A phenylalanine sits on a helix of the target, its oily ring just along the chain from a pair of negatively charged aspartates. It belongs to a YneB family resolvase-like protein from Bacillales, possibly represented here by a single domain, and facing it is a helical minibinder of 94 residues. The structures and binding effects that follow are inferred by computation, not observed in experiments.

Target: MNAIIYARVSTVKEEQETSLKRQEEELLALAAMHKMNVVKVIKEKASGYDLDRDGVFEMLAALKEESIDAVLIQDETRLGRGQAKIALLHCLFKENVKVYSVFHRGELELSEADEMVIERV

Starting binder: FRRRFDRRYPRSLRRFFRILIRNLGVSVEEIRAAIRSGPRAVRRWLKRLYRRARRRGDEEAMEAIRAQHYLFLYLILSGDREKLEELLEEVERE

Here is the predicted structure of the unmutated complex.
Amino acid sequence: MNAIIYARVSTVKEEQETSLKRQEEELLALAAMHKMNVVKVIKEKASGYDLDRDGVFEMLAALKEESIDAVLIQDETRLGRGQAKIALLHCLFKENVKVYSVFHRGELELSEADEMVIERV
Amino acid sequence: FRRRFDRRYPRSLRRFFRILIRNLGVSVEEIRAAIRSGPRAVRRWLKRLYRRARRRGDEEAMEAIRAQHYLFLYLILSGDREKLEELLEEVERE
Repeated sequence: MNAIIYARVSTVKEEQETSLKRQEEELLALAAMHKMNVVKVIKEKASGYDLDRDGVFEMLAALKEESIDAVLIQDETRLGRGQAKIALLHCLFKENVKVYSVFHRGELELSEADEMVIERV
Repeated sequence: FRRRFDRRYPRSLRRFFRILIRNLGVSVEEIRAAIRSGPRAVRRWLKRLYRRARRRGDEEAMEAIRAQHYLFLYLILSGDREKLEELLEEVERE
């Protein structure tokens, strides 16, 4: 099972490298727990509200270039906020890519509200 | 859930094209040129359109771009340009 690790922190004030390093460590542990082969680690400093994030572009390109089965994140807010999160989830689902989170210690489960928003798009 | 998601994808992209044309004054030719360009050019183009929508206070256009930009970009990356051109032609014929 091939996985991409995606870590993101806000561009504001906190010790960003320490937080990204901690996220990476937790995500590698999650991958090991599920016996995944980590083929790419993406770490970035970007707002979840940015329309266009370089790390997300890299992730989408990797989906085309590699056989990817899962994307690992700390929690769903790492994917973004609002419609941007939904748009990214749409692409991952189209490619049958599962999303795992540290928060859930396993596969992410969408809320009813998120599912309703996806259906309306 | 996933079946519904797959079925809504072409409808959402046609709506996206309609909003670009109607709300932002983007020509069909401009959209076709974007579809035939590279991913980095498309990223810049979408940012320009988003800034235009924001300047006009056009919440509908801003929402449409936020909702569809990654899917549009992914289809460019994946080489599925034919699907995008077919959807654009459907909108053009309306």

Every mutation is in the binder. Each variant is built on and compared with the reference, the best design so far, which at first is the starting binder.

What happens with methionine in place of Tyr70? This tyrosine, on the binder's fourth helix, lies against the target's Val56, Leu60, Ala87 and Leu88 and hydrogen-bonds to the backbone of Leu51.

Result: The variant ranks far worse, and the prediction cannot place it on the target with confidence. There are no reliable new contacts to read, but a flexible methionine probably cannot replace both the broad ring and its hydroxyl.

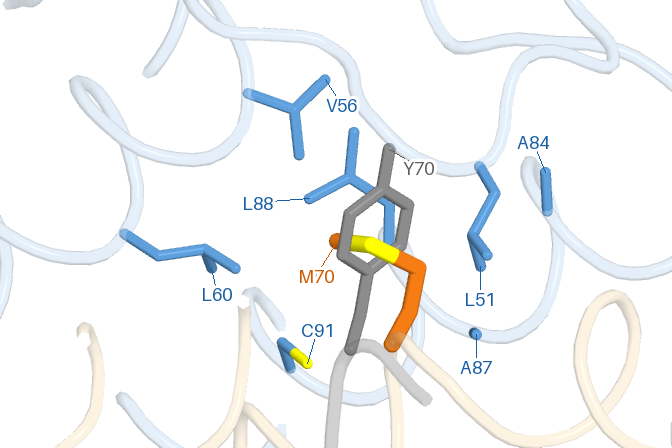
Methionine (orange) in place of Tyr70 (gray), with target residues in blue, including Leu51, Val56, Leu60 and Leu88. Only one of the repeated predictions is pictured each time, with dashes for its possible hydrogen bonds; the text follows the consensus of the predictions, so the two can differ.

How does alanine fare in place of Tyr9? This first-helix tyrosine rests against the target's Lys94.

Result: The mutation is predicted to be harmless, and the reference stays. Alanine still reaches Lys94, which suggests that the ring adds little here.

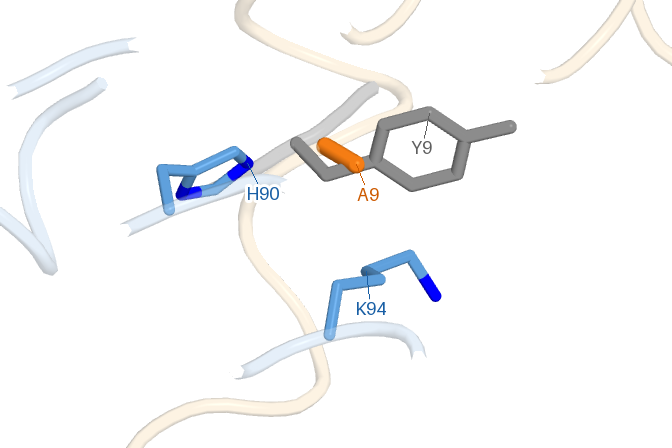
Alanine in place of Tyr9, near target His90 and Lys94.

What about lysine in place of Arg43, together with isoleucine in place of Leu77? Arg43, on the third helix, forms salt bridges with the target's Asp52 and Asp54 and touches Phe57. Leu77, on the fourth, meets Phe57 and Leu60.

Result: The pair comes out behind in the prediction. Lys43 holds on to Asp54 and Phe57 but loses Asp52, while Ile77 keeps the leucine's partners and adds Ala61 and Lys64. Lysine's compact charged tip may span the aspartates less well than arginine's forked one, though either mutation could be responsible.

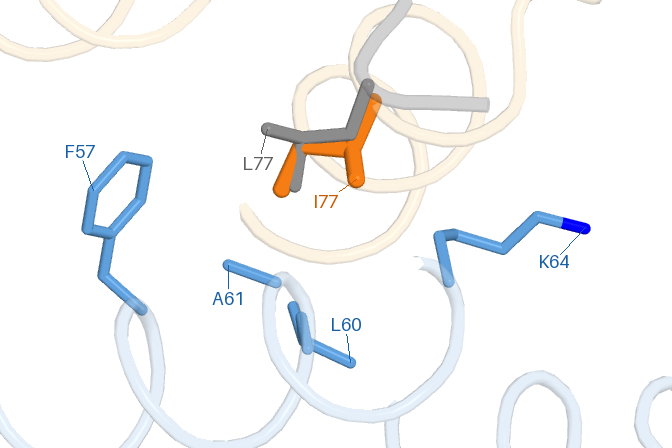
Isoleucine in place of Leu77, with target Phe57, Leu60, Ala61 and Lys64.

What comes of leucine in place of Gln68? This fourth-helix glutamine only grazes the target's Val121.

Result: The ranking hardly moves. Leucine finds no lasting partner on the target, so its extra hydrophobicity apparently goes unused.

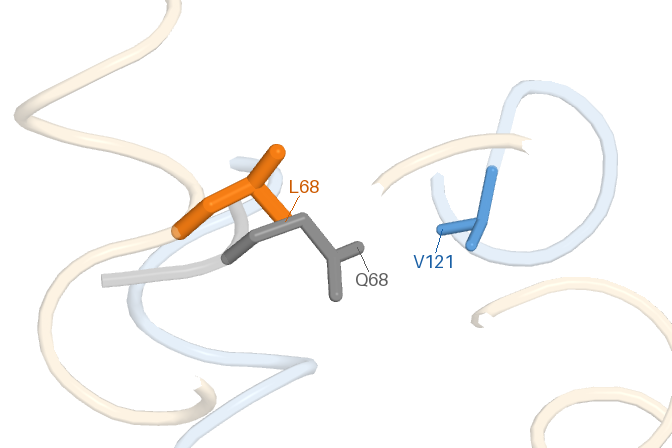
Leucine in place of Gln68, with target Val121.

How does the binder respond to glutamine in place of Phe1 and leucine in place of Arg66? Phe1, at the tip of the chain, lies against the target's Phe93, Leu110, Glu115 and Ile118. Arg66, on the fourth helix, skims Leu51, Gln83, Ala84 and Ala87.

Result: Predicted binding is about the same. Gln1 has no consistent hold on the target, while Leu66 settles against Leu51 and Gln83. A loss and a gain may cancel, or neither position may matter much.

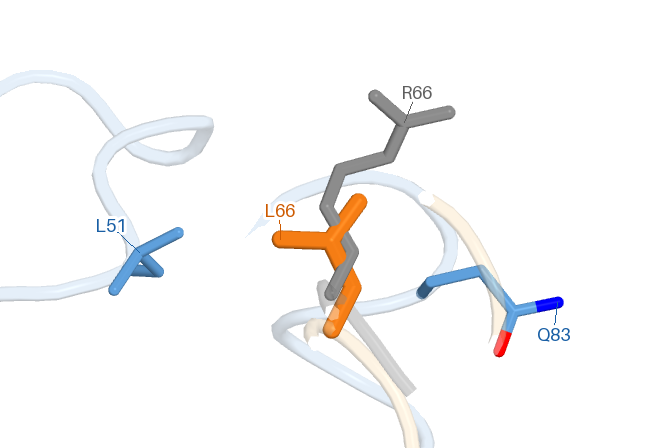
Leucine in place of Arg66, beside target Leu51 and Gln83.

What does valine do in place of Arg43? This time the arginine that bridges the target's Asp52 and Asp54 and leans on Phe57 is changed alone.

Result: The mutation is predicted to weaken binding. Valine still touches Phe57 but, being short and uncharged, makes neither salt bridge. Both replacements at this position lose Asp52, which supports a role for arginine's reach and charge.

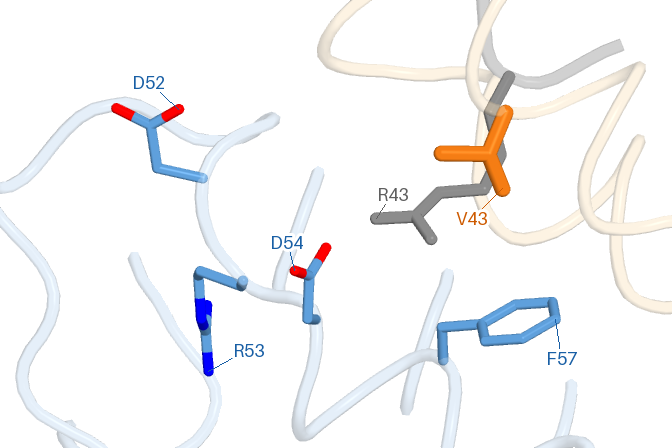
Valine in place of Arg43, with target Asp52, Arg53, Asp54 and Phe57.

What happens with glutamate in place of Arg66? This reverses the charge of a residue that only brushes the target around Leu51 and Gln83.

Result: The variant ranks level with the reference. Glutamate lies against Leu51 and Gln83, as leucine does. With positive, negative and neutral side chains all appearing in similarly ranked designs, charge seems unimportant here.

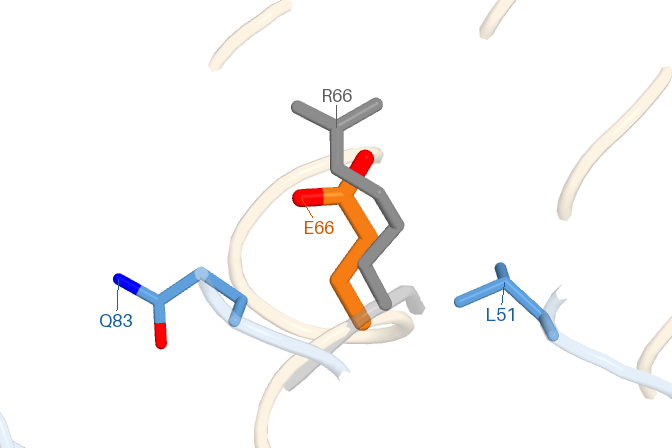
Glutamate in place of Arg66, beside target Leu51 and Gln83.

How about tyrosine in place of Phe5, with glutamate in place of Ser78? Phe5, on the first helix, contacts the target's His90, Phe93 and Ile118. Ser78, on the fourth, touches Lys64.

Result: Together they are predicted to be harmful. Tyr5 keeps the old partners, adds Glu119 and hydrogen-bonds to the backbone of Ile118. Glu78 loses Lys64 and ends up near the target's Glu95. Repulsion between those negative charges is a plausible cause, although neither mutation is tested alone.

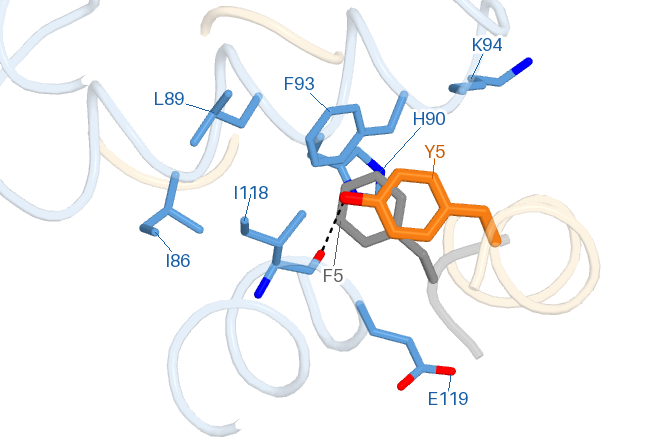
Tyrosine in place of Phe5, with target residues including His90, Phe93, Ile118 and Glu119.

What follows from lysine in place of Arg2? At the start of the first helix, this arginine makes only glancing contact with the target's Glu107.

Result: The prediction is essentially unchanged. Lysine hovers by Phe93, Lys94 and Asn96, so one loosely engaged positive side chain seems to stand in for another.

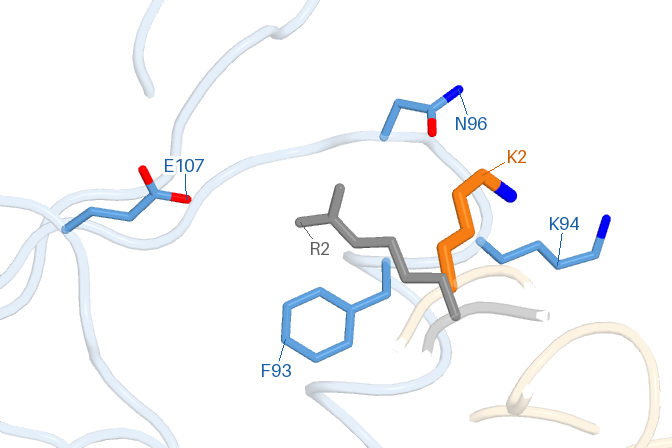
Lysine in place of Arg2, with target Phe93, Lys94, Asn96 and Glu107.

How does tyrosine fare in place of Lys47? This third-helix lysine lies along the target's Asp52 and forms a salt bridge with it.

Result: The variant ranks worse. Tyrosine makes no persistent contact with the target, so the likely cost is a lost charge pair with nothing in return. Once more, giving up a link to Asp52 goes with weaker predicted binding.

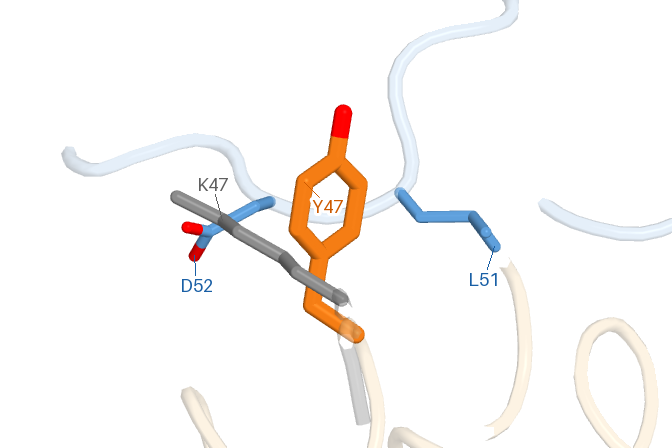
Tyrosine in place of Lys47, near target Leu51 and Asp52.

What does glycine do in place of Ala67? The alanine's methyl group, on the fourth helix, sits against the target's Gln83.

Result: The mutation is predicted to strengthen binding, and this variant becomes the reference. Gly67 makes only faint contact with Ala87, His90 and Val121. Elsewhere, the binder's Arg2 gains a salt bridge to Glu107 and its Phe5 reaches Lys94 and Glu119, though other contacts disappear. Glycine usually destabilizes helices, and the contacts do not clearly explain the gain; removing the methyl may let the binder settle differently.

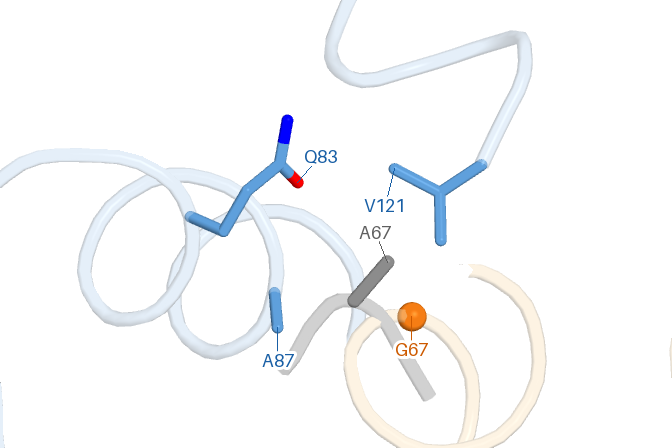
Glycine in place of Ala67, with target Gln83, Ala87 and Val121.

What about leucine in place of Arg2? In the new reference, the arginine touches the target's Phe93, pairs with Glu107 and hydrogen-bonds to the backbone of Leu108.

Result: Leucine comes out behind in the prediction. It meets Leu89 and Phe93, but the polar links are gone, the binder moves on the target, and its Phe5 loses Phe93, Lys94 and Glu119. The new hydrophobic contact seems too limited to repay those losses.

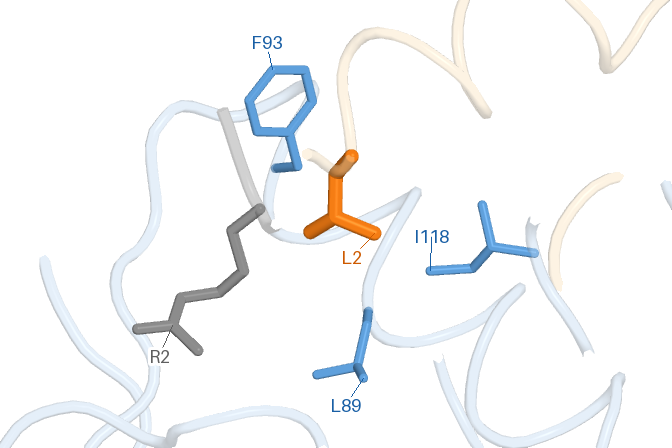
Leucine in place of Arg2, with the old binder overlaid on the new arrangement, near target Leu89, Phe93 and Ile118.

What happens with histidine in place of Tyr74? One turn along from the binder's Tyr70, this tyrosine contacts the target's Leu63, Lys64 and Glu95 and hydrogen-bonds to Glu95.

Result: The mutation is predicted to weaken binding greatly. Histidine keeps the hydrogen bond and touches Leu60 and Cys91, but no longer reaches Leu63 or Lys64. The hydrogen bond alone appears insufficient, and the site probably needs tyrosine's larger, more hydrophobic ring.

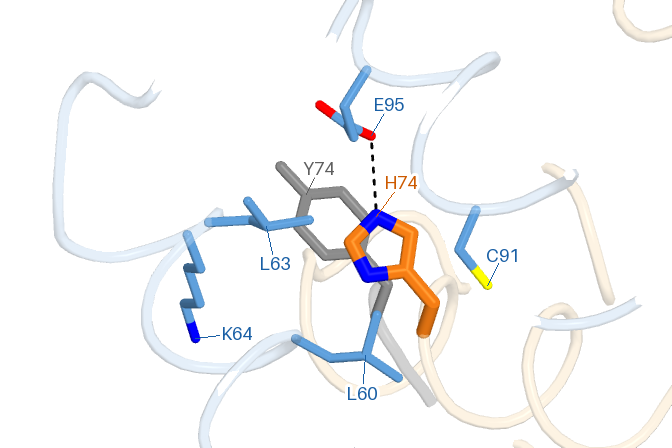
Histidine in place of Tyr74, with target Leu60, Leu63, Lys64, Cys91 and Glu95.

How does isoleucine fare in place of Leu73? In the reference, this fourth-helix leucine lies against the target's Phe57 and Leu60.

Result: The variant ranks worse. Isoleucine keeps Phe57 but loses Leu60, and the binder repositions, breaking the hydrogen bonds from its Asp6 and Arg7 to the target's Lys94 and Asn96. Branching closer to the backbone may fit this particular arrangement poorly.

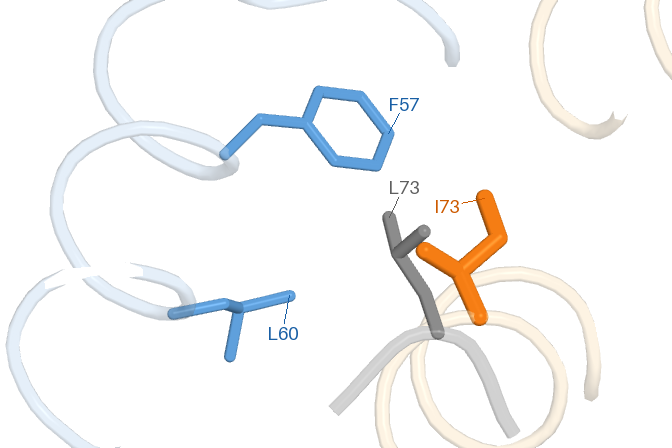
Isoleucine in place of Leu73, with target Phe57 and Leu60.

What comes of methionine in place of Arg2, along with leucine in place of Phe5? Arg2 engages the target's Phe93, Glu107 and Leu108, while Phe5 contacts Phe93, Lys94, Ile118 and Glu119.

Result: The pair comes out ahead in the prediction and is carried into the new reference. The binder adopts a different position, with Met2 reaching among Ile86, Leu89, His90, Phe93 and Ile118, and Leu5 meeting His90 and Val121. The binder's Asp6 now hydrogen-bonds to His90, and its Arg4 pairs with Glu119. Long, flexible methionine may fill this largely hydrophobic patch better than leucine does at position 2, perhaps using room freed by the smaller residue at position 5. The credit cannot be divided between them.

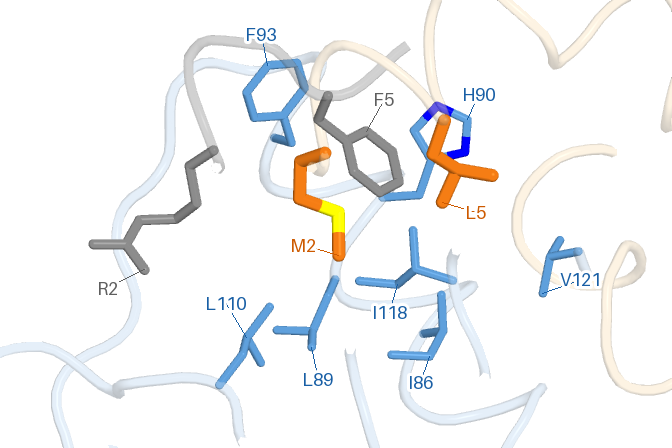
Methionine in place of Arg2 and leucine in place of Phe5, with the old binder overlaid on the new arrangement, near target Ile86, Leu89, His90, Phe93, Ile118 and Val121.

How does isoleucine fare in place of Leu73 on this reference? Here the leucine touches only the target's Phe57.

Result: This time the mutation is predicted to be helpful, and it is kept. Isoleucine stays on Phe57, while the binder's Tyr70 gains Phe57 and its Tyr74 gains Leu60, although its Pro39 and Leu77 lose Phe57. There is no longer a Leu60 contact for position 73 to give up, and the neighboring tyrosines may fit better. The same mutation can evidently go either way, depending on its surroundings.

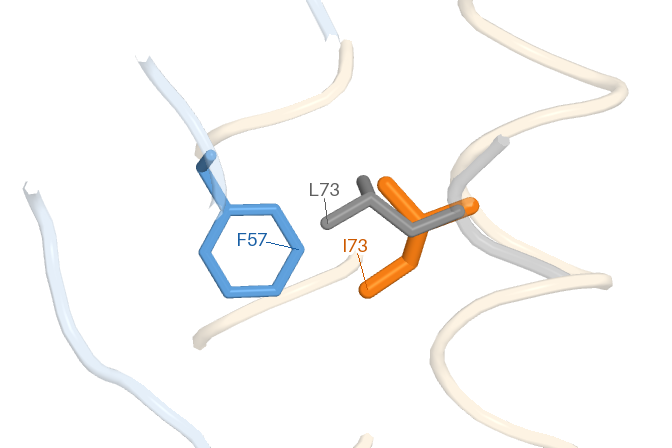
Isoleucine in place of Leu73, against target Phe57.

That variant is the best overall. Carrying Met2, Leu5, Gly67 and Ile73, it ranks far better than the starting binder, and its interface is predicted with confidence.

Final binder: FMRRLDRRYPRSLRRFFRILIRNLGVSVEEIRAAIRSGPRAVRRWLKRLYRRARRRGDEEAMEAIRGQHYLFIYLILSGDREKLEELLEEVERE

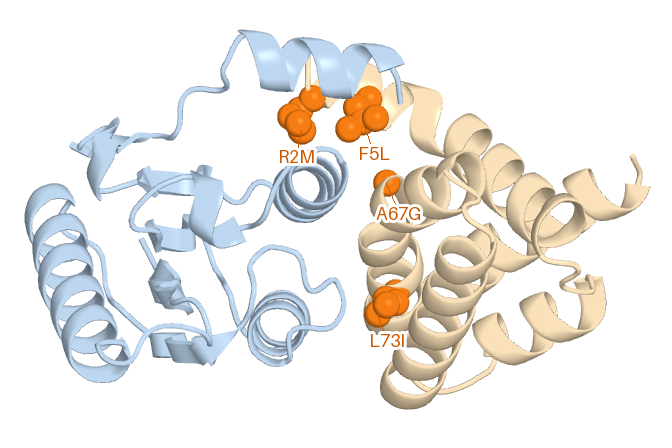
The final complex, with the target in pale blue, the binder in pale orange and the side chains that differ from the start as orange spheres.

For this target, the predictions favor a fourth helix anchored by tyrosines: binder Tyr70 against the target's Val56, Phe57, Ala87 and Leu88, and binder Tyr74 against Leu60 and Cys91, hydrogen-bonded to Glu95. Beside them, binder Arg43 and Lys47 supply long, positive side chains for the target's Asp52 and Asp54. On the first helix, methionine at position 2 combined with leucine at 5 suits the patch around the target's His90 and Phe93. Glycine is preferred to alanine at binder position 67, and isoleucine at 73 only once the first-helix pair is in place. Positions 9, 66 and 68 look tolerant, at least in the starting design.

The predictions argue against shrinking either anchoring tyrosine, giving up the salt bridges to Asp52, or putting leucine at position 2 on its own. More tentatively, they discourage a negative charge at binder position 78, next to the target's Glu95.